Target, the CdiI immunity protein domain-containing protein from Rossellomorea marisflavi: MNLESKLEMFKYFLECYFNESANYEGLEELVNVFNEEQIDYRIRLYKELTYILNADHIDYAQDFIWIYGKRKMSKDKVYWLIELIQENVKTY

Starting nanobody, numbered sequentially along the chain: EVQLVESGGGLVQAGGSLGLSCSASGLTFSSSAMGWYRQAPGKQREFVARIFTTGLTSYADTVKGRFTISRDNAKNTVYLQMNSLKPEDTAVYYCSSEDYDGNEYWGQGTLVTVSS

Predicted complex (target, then binder):
């Protein structure tokens, strides 16, 4: 299983929530809307983001966000994004 | 000075294959996203493929499954293998380099003509 297939929920979040038309100021609200998704989606998103951090895949995440989220983010912004999502997504 | 120099363009029959190369100098190749764009006569330049330093690739829908981008960091070279070529693939192909700081560089282009 390749790294892209391990990040399917992050891809879904980027394509459907934090997409080309979204902005940084609205991100917390987008995560709150994502909390209406079924629990296994929310748990998967959290775990996928944890995997990015634990395996030090920040460079990969930058490219992944460019491809699926249609934006170039600095590494500091990628860390900020992950932290904000993990602080606000409900895994219970 | 950054220079991107494409080579490998030419005339090929429909259904054929052609490989393009782009040699880069004057930039830190291993930290740049490299790509290919093309421009047909009378049309806007369009994205073809990009390869990132992480190995991720991205392709335009019109070339997926037919074109393959690759890079050789030791040679500072990016490649585009074009298979199953169609007359609509006829264009000038441009090598590009882009980084996260907004720096963008372009080659002069190489002509690919696909005849029926």
């Amino acid at each position: 299983m390749n790294l892209e297939s391990k990040l399917e929920m992050f891809k879904y979040f980027l394509e459907c929530y934090f997409n080309e038309s979204a902005n940084y100021e609205g991100l917390e609200e987008l995560v709150n809307v994502f909390n209406e998704e079924q629990i296994d989606y929310r748990i998967r998103l959290y775990k996928e983001l944890t995997y990015i951090l634990n395996a030090d895949h920040i460079d990969y995440a930058q490219d992944f966000i460019w491809i699926y989220g249609k934006r170039k983010m600095s590494k500091d912004k990628v860390y900020w994004l992950i932290e904000l999502i993990q602080e606000n997504v409900k895994t219970y | 000075e950054v220079q991107l120099v494409e080579s490998g363009g030419g005339l090929v029959q429909a259904g054929g294959s052609l490989g393009l190369s782009c040699s880069a100098s004057g930039l830190t190749f291993s930290s740049s996203a490299m790509g290919w764009y093309r421009q047909a006569p009378g049309k806007q330049r369009e994205f073809v493929a990009r390869i990132f330093t992480t190995g991720l690739t991205s392709y335009a829908d019109t070339v997926k499954g037919r074109f393959t981008i690759s890079r050789d960091n030791a040679k500072n070279t990016v490649y585009l293998q074009m298979n199953s070529l169609k007359p609509e693939d006829t264009a000038v192909y441009y090598c590009s380099s882009e980084d996260y700081d907004g720096n963008e560089y372009w080659g002069q282009g190489t002509l690919v003509t696909v005849s029926s």

All structures and binding effects here were computed rather than measured, and they may be mistaken.

## Trial 1: E98R

There was reason to expect that E98R made binding to the target much weaker. In the starting nanobody, E98 in CDR3 lay against target W66 and formed a salt bridge with target K72. With arginine there, the complex could not be modelled reliably. The likely cause was the charge reversal, which would remove the salt bridge and put a positive side chain beside a lysine. The starting design remained the parent sequence.

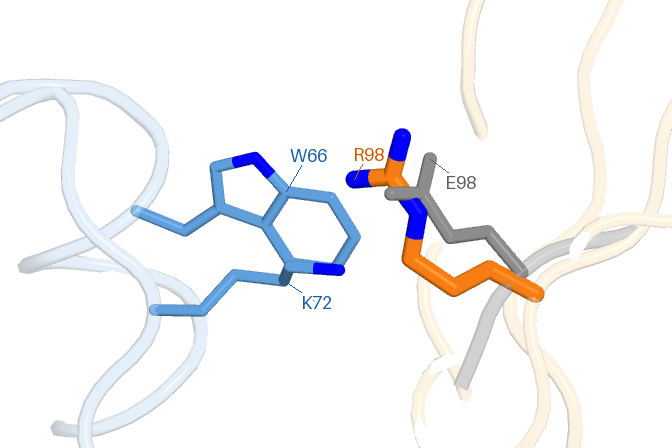
E98R overlaid on the parent's pose near target W66 and K72, with the old side chain gray, the new one orange and target residues blue. Throughout, dashed lines are the polar contacts of just the one model drawn; the text follows the consensus of the predictions, so the two can differ.

## Trial 2: F52A

The call for F52A was that predicted binding went sharply down. F52 in CDR2 had rested against D63, W66 and I67 on a target helix, and the alanine variant had no dependable placement. A methyl group was probably too small to cover the nonpolar surface of that tryptophan and isoleucine. The mutation was dropped.

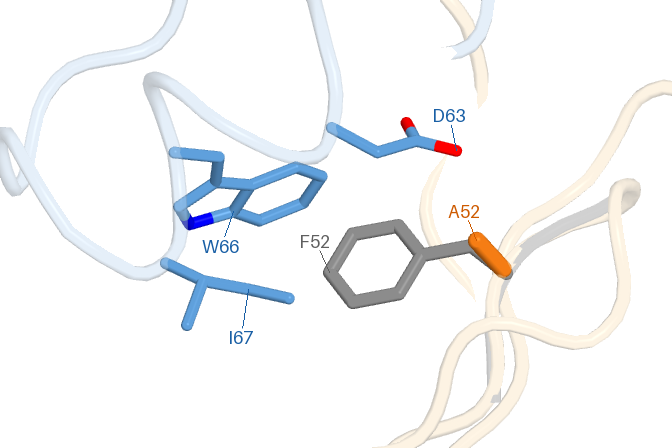
F52A overlaid on the parent's pose, with target D63, W66 and I67.

## Trial 3: D99N

The binder with D99N was predicted to bind the target more avidly than the parent sequence. This CDR3 position only grazed target K72, whether it held aspartate or asparagine. The mutation removed a negative charge while keeping nearly the same shape, but the contacts did not explain why that helped. D99N was carried forward into the parent sequence.

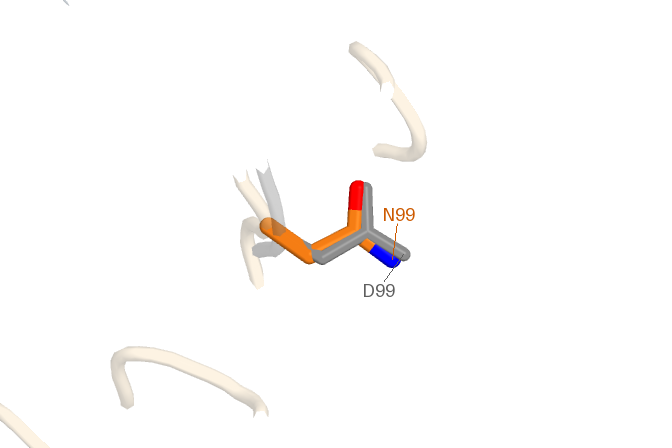
D99N, with no target residue near enough to be drawn.

## Trial 4: F52M

As a result of F52M, modelled affinity toward the target was lost. Methionine met the same target residues as phenylalanine had: D63, W66 and I67. Elsewhere, binder T54 gained a backbone hydrogen bond to target D63 and binder E98 settled against target K72, while binder R50 lost contact with target W66.

In this background, a flexible chain may have fitted the patch less well than a rigid ring, or the lost R50 contact may have outweighed the additions. The parent sequence kept F52.

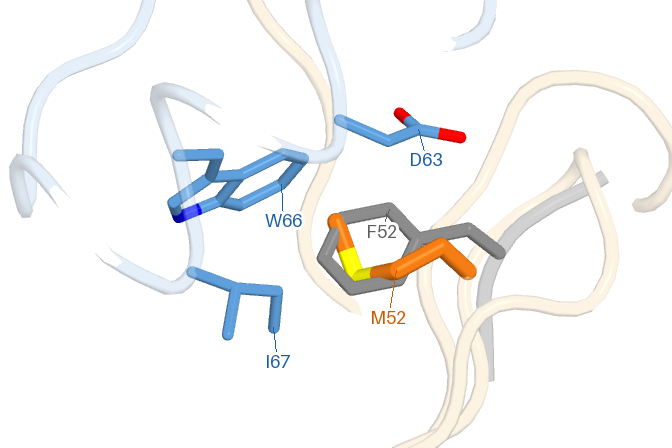
F52M beside target D63, W66 and I67.

## Trial 5: T53P

The T53P variant came down to this: it was predicted to bind the target worse. Threonine and proline at this CDR2 position both made only marginal contact with target D63. The surroundings shifted as they had with F52M: the backbone of binder T54 bonded to target D63, binder E98 leaned on target K72, and binder R50 left target W66.

Proline restricts the backbone and may have altered the loop, though the contacts gave no clear reason for the decline. The parent sequence kept T53.

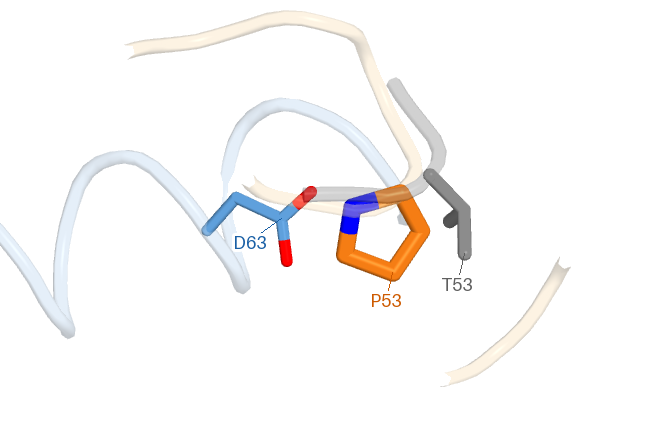
T53P next to target D63.

## Trial 6: Y100R

Y100R could be expected to make binding to the target far weaker. Y100 in CDR3 had hydrogen-bonded to the backbone of target Q62 and D63 and to the D63 side chain, while nestling against target Q62, W66 and K72. No trustworthy complex emerged for the arginine variant.

Arginine can donate hydrogen bonds, but it probably could not reproduce the geometry of a hydroxyl held on a ring, and its charge would lie near target K72. The mutation was not kept.

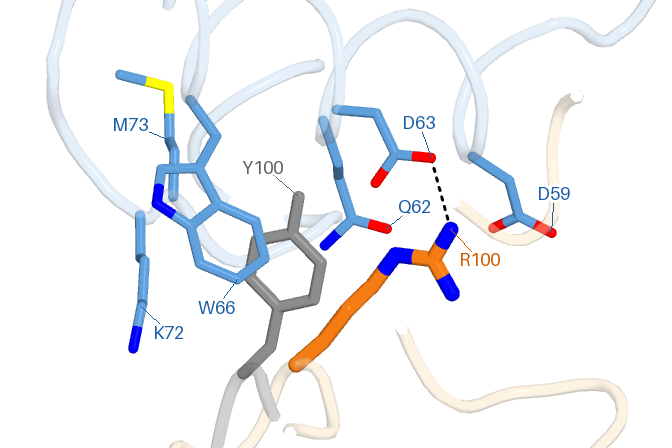
Y100R among target D59, Q62, D63, W66, K72 and M73.

## Trial 7: A33F

For A33F, the computed call was that binding fell steeply. The small A33 in CDR1 had sat directly against target W66, and the phenylalanine variant could not be positioned with confidence. Binder R50, F52, E98 and Y100 also bordered that tryptophan, so there was probably no room for another ring. Alanine stayed.

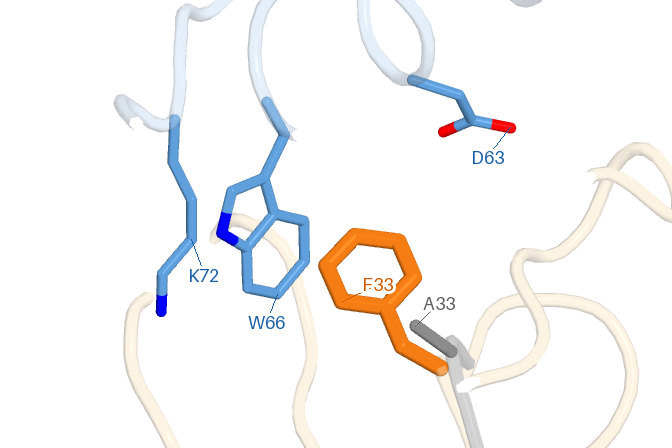
A33F with target D63, W66 and K72.

## Trial 8: S58Y

With S58Y, the binder was expected to hold the target less avidly than the parent sequence. S58 in CDR2 had touched target I67. Tyrosine might in principle have covered more of that isoleucine, but the variant's placement was too uncertain to show new contacts. Its bulk may have been hard to accommodate, and the mutation was set aside.

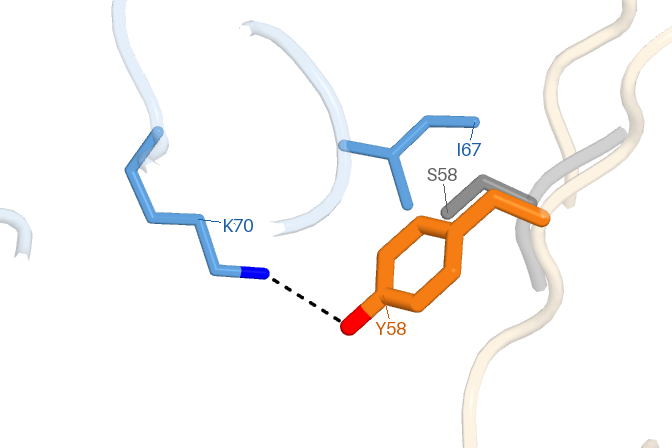
S58Y near target I67 and K70.

## Trial 9: Y100W

Y100W resulted in a large loss of predicted affinity toward the target. The parent's tyrosine had combined contact with target W66 and K72 with hydrogen bonds to target Q62 and D63, whereas tryptophan yielded no reliable binding mode.

Taken with Y100R, this suggested that neither a hydrogen-bond donor nor an aromatic ring was sufficient. Tryptophan is larger and lacks the hydroxyl, and the site probably depended on tyrosine's particular shape and reach. Y100 was retained.

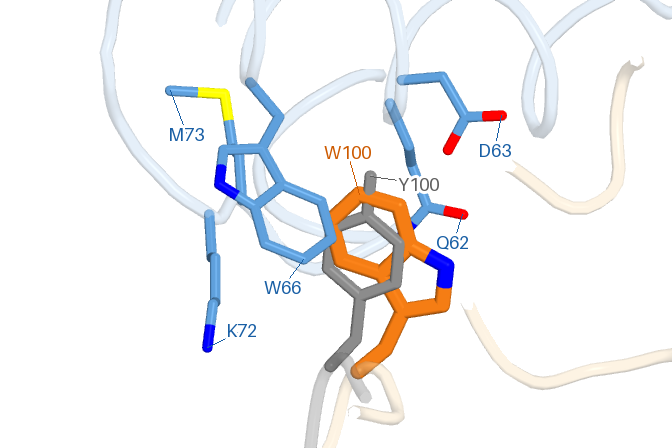
Y100W among target Q62, D63, W66, K72 and M73.

## Trial 10: F52Y

As for the F52Y variant, it was predicted to bind the target about the same. Tyrosine preserved the ring's contacts with target D63, W66 and I67. New hydrogen bonds to target D63 appeared from the side chain and backbone of binder T53 and from the backbone of binder T54.

These brought no clear benefit, perhaps because polar groups must give up bonds with water to bond to each other. The hydroxyl appeared to be tolerated, but the parent sequence was unchanged.

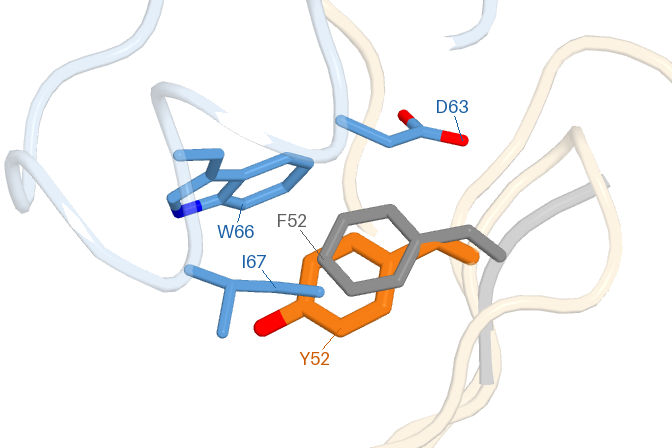
F52Y beside target D63, W66 and I67.

## Trial 11: R50Y/F52L/L56F/N99D

There was reason to expect much weaker binding from R50Y/F52L/L56F/N99D. In the parent's CDR2, R50 had met target W66, F52 had covered target D63, W66 and I67, and L56 had lain across target Y60, D63, F64 and I67. Binder N99 had only brushed target K72. The variant gave no credible pose for comparison.

Reshaping so much of CDR2 may have spoiled its fit to the helix, and N99D undid an earlier predicted gain. The size of the loss could not be assigned to any one mutation, and none was kept.

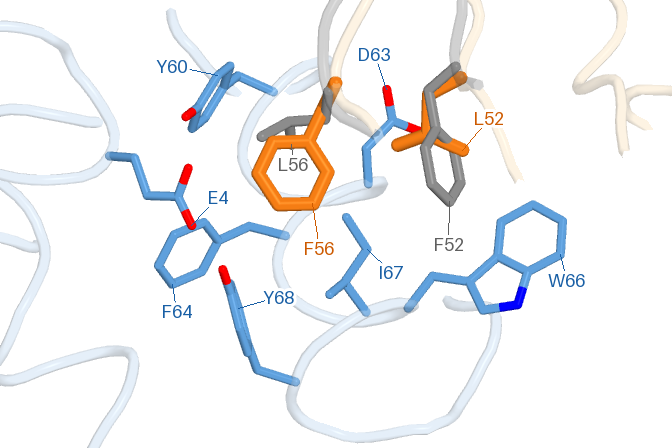
L56F and F52L overlaid on the parent's pose, with target E4, Y60, D63, F64, W66, I67 and Y68.

## Trial 12: L56D

The prediction for L56D was that binding went far down. Leucine had occupied a largely hydrophobic patch formed by target Y60, F64 and I67, with D63 alongside. The aspartate variant could not be placed reliably. Burying a carboxylate there, next to the target's own aspartate, would probably be costly through both lost hydration and charge repulsion. L56 stayed.

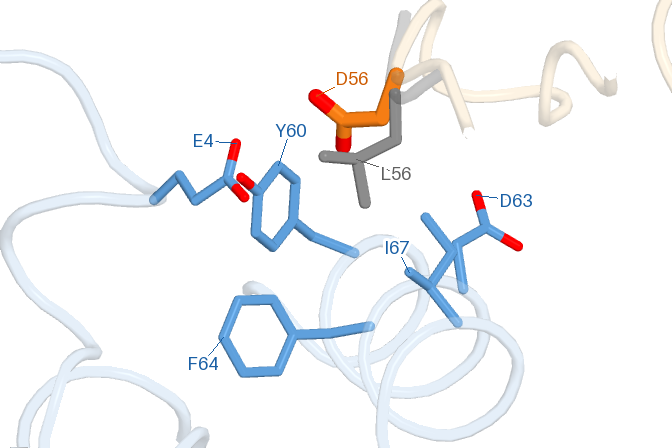
L56D overlaid on the parent's pose, with target E4, Y60, D63, F64 and I67.

## Trial 13: S58D

The binder carrying S58D was modelled as binding more avidly than the parent sequence. Aspartate touched target I67 as serine had, and no new hydrogen bond or salt bridge appeared, so the contacts left the gain unexplained. Alongside S58Y, the result suggested that a compact polar side chain suited this position, possibly helped by longer-range electrostatics. S58D joined D99N in the parent sequence.

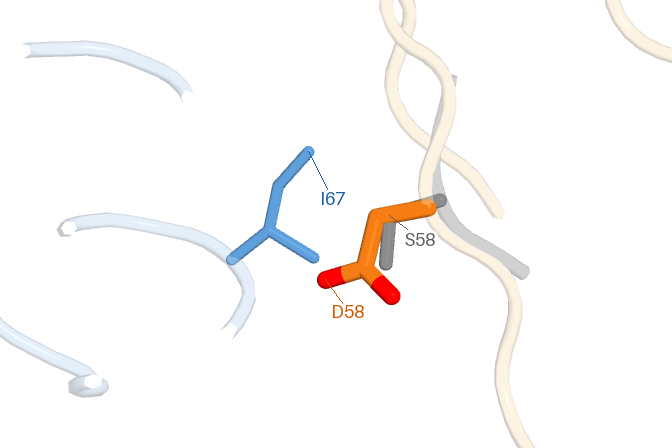
S58D next to target I67.

## Trial 14: S32Y/F52M/T53P/N103D

As a result of S32Y/F52M/T53P/N103D, predicted affinity toward the target was gained. Binder positions 32 in CDR1 and 103 in CDR3 made no lasting target contact before or after. M52 kept the contacts with target D63, W66 and I67, and P53 only skimmed target D63. Binder R50 moved from target W66 to I67, binder T54 added a backbone hydrogen bond to target D63, and binder E98 pressed against target K72.

F52M and T53P had each been unfavorable alone, with much the same rearrangement, so those contacts could not by themselves account for the gain. The two may have complemented each other, S32Y or N103D may have acted indirectly, or the presence of D58 may have mattered. No variant separated these possibilities. All four mutations entered the parent sequence.

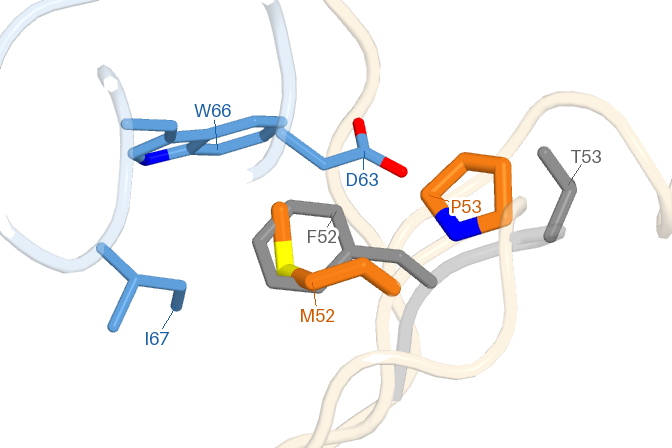
F52M and T53P with target D63, W66 and I67.

## Trial 15: R50I/T54R/D58S/Y100V

The upshot for the R50I/T54R/D58S/Y100V variant was that it was predicted to bind far worse. Binder I50 lost the contact that arginine had made with target I67, while S58 still touched that residue. Binder R54 formed a salt bridge with target D63 in place of threonine's side-chain hydrogen bond and kept the backbone bond, but no longer met target Y60.

In CDR3, V100 still reached target Q62 and W66 but lost tyrosine's hydrogen bonds and its contact with target K72. A backbone hydrogen bond from binder N99 to target K72 also disappeared. Losing Y100 was a plausible contributor given the earlier trials, as was reversing S58D, but neither was isolated here. The set was discarded.

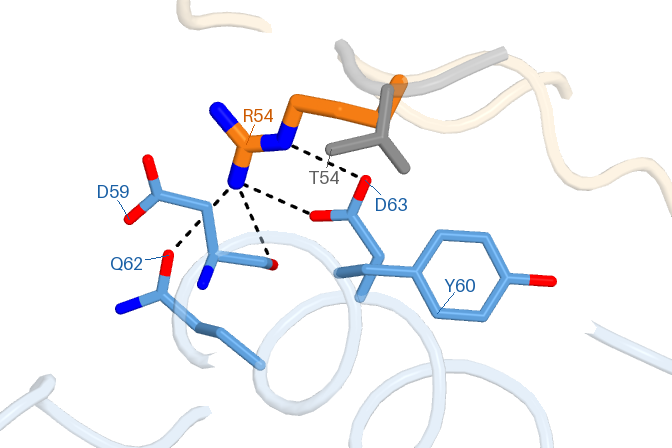
T54R with target D59, Y60, Q62 and D63.

## Trial 16: Y100D

Y100D was expected to make binding to the target much weaker. Tyrosine had still been bonded to target Q62 and D63 and seated against W66 and K72, whereas the aspartate variant had no convincing placement. Aspartate was probably too short to span the site, and it would bring a negative charge toward target D63. The parent sequence kept Y100.

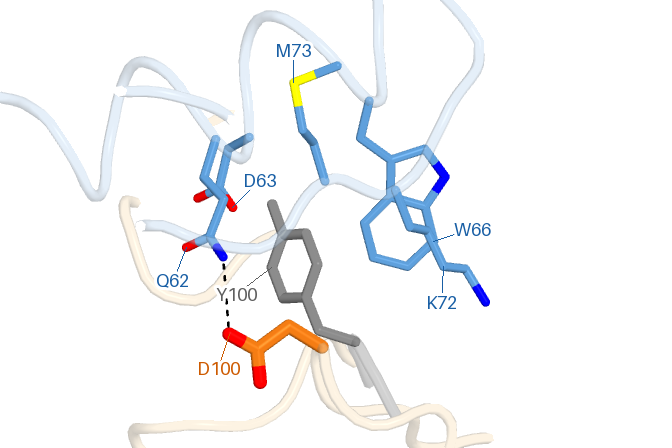
Y100D among target Q62, D63, W66, K72 and M73.

## The final design

The best design came from trial 14 and carried S32Y/F52M/T53P/S58D/D99N/N103D relative to the start. It was predicted to bind far better than the starting nanobody, and its interface was modelled with moderate confidence.

Final sequence: EVQLVESGGGLVQAGGSLGLSCSASGLTFSSYAMGWYRQAPGKQREFVARIMPTGLTDYADTVKGRFTISRDNAKNTVYLQMNSLKPEDTAVYYCSSENYDGDEYWGQGTLVTVSS

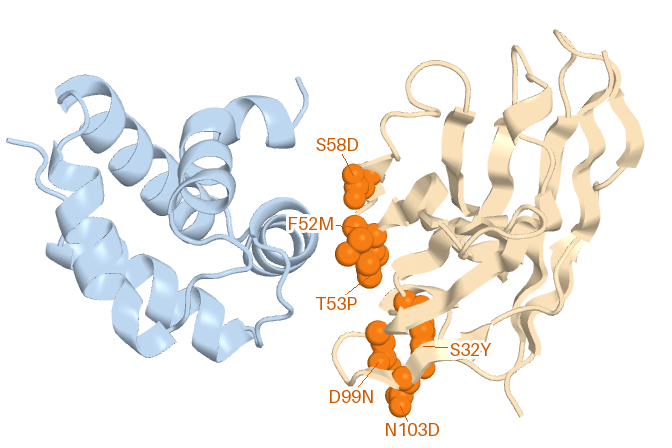
The whole final complex, with the target pale blue, the binder pale orange and the side chains that differ from the start as orange spheres.

## What this target wants from a binder

The predictions favored a binder that covered the target's helical surface from D59 to I67, hydrogen-bonded around D63 and met the loop residue K72 with a negative charge. In the binder's CDR3, that meant glutamate at 98 and tyrosine at 100, where arginine, tryptophan and aspartate were all strongly disfavored. Asparagine was preferred to aspartate at 99. In CDR1, a small alanine at 33 suited the space beside target W66.

In CDR2, the predictions favored hydrophobic leucine at 56, which in the final model met target E4, Y60, D63, F64 and I67. Position 52 called for a sizeable, mostly nonpolar side chain: phenylalanine and tyrosine were comparable, while methionine appeared in an improved design only with S32Y/T53P/N103D. Aspartate was the best residue tried at 58. Binder T54 bonded to target D63 and binder R50 lay against target I67, but neither was mutated alone, so their requirements remained open.

The changes to avoid, by these predictions, were a positive charge at binder position 98, any tested replacement of Y100, an acid at 56, truncation at 52 and a bulky ring at 33 or 58. Added hydrogen bonds did not reliably improve predicted binding, and mutations that were unfavorable alone could still belong to a favorable combination.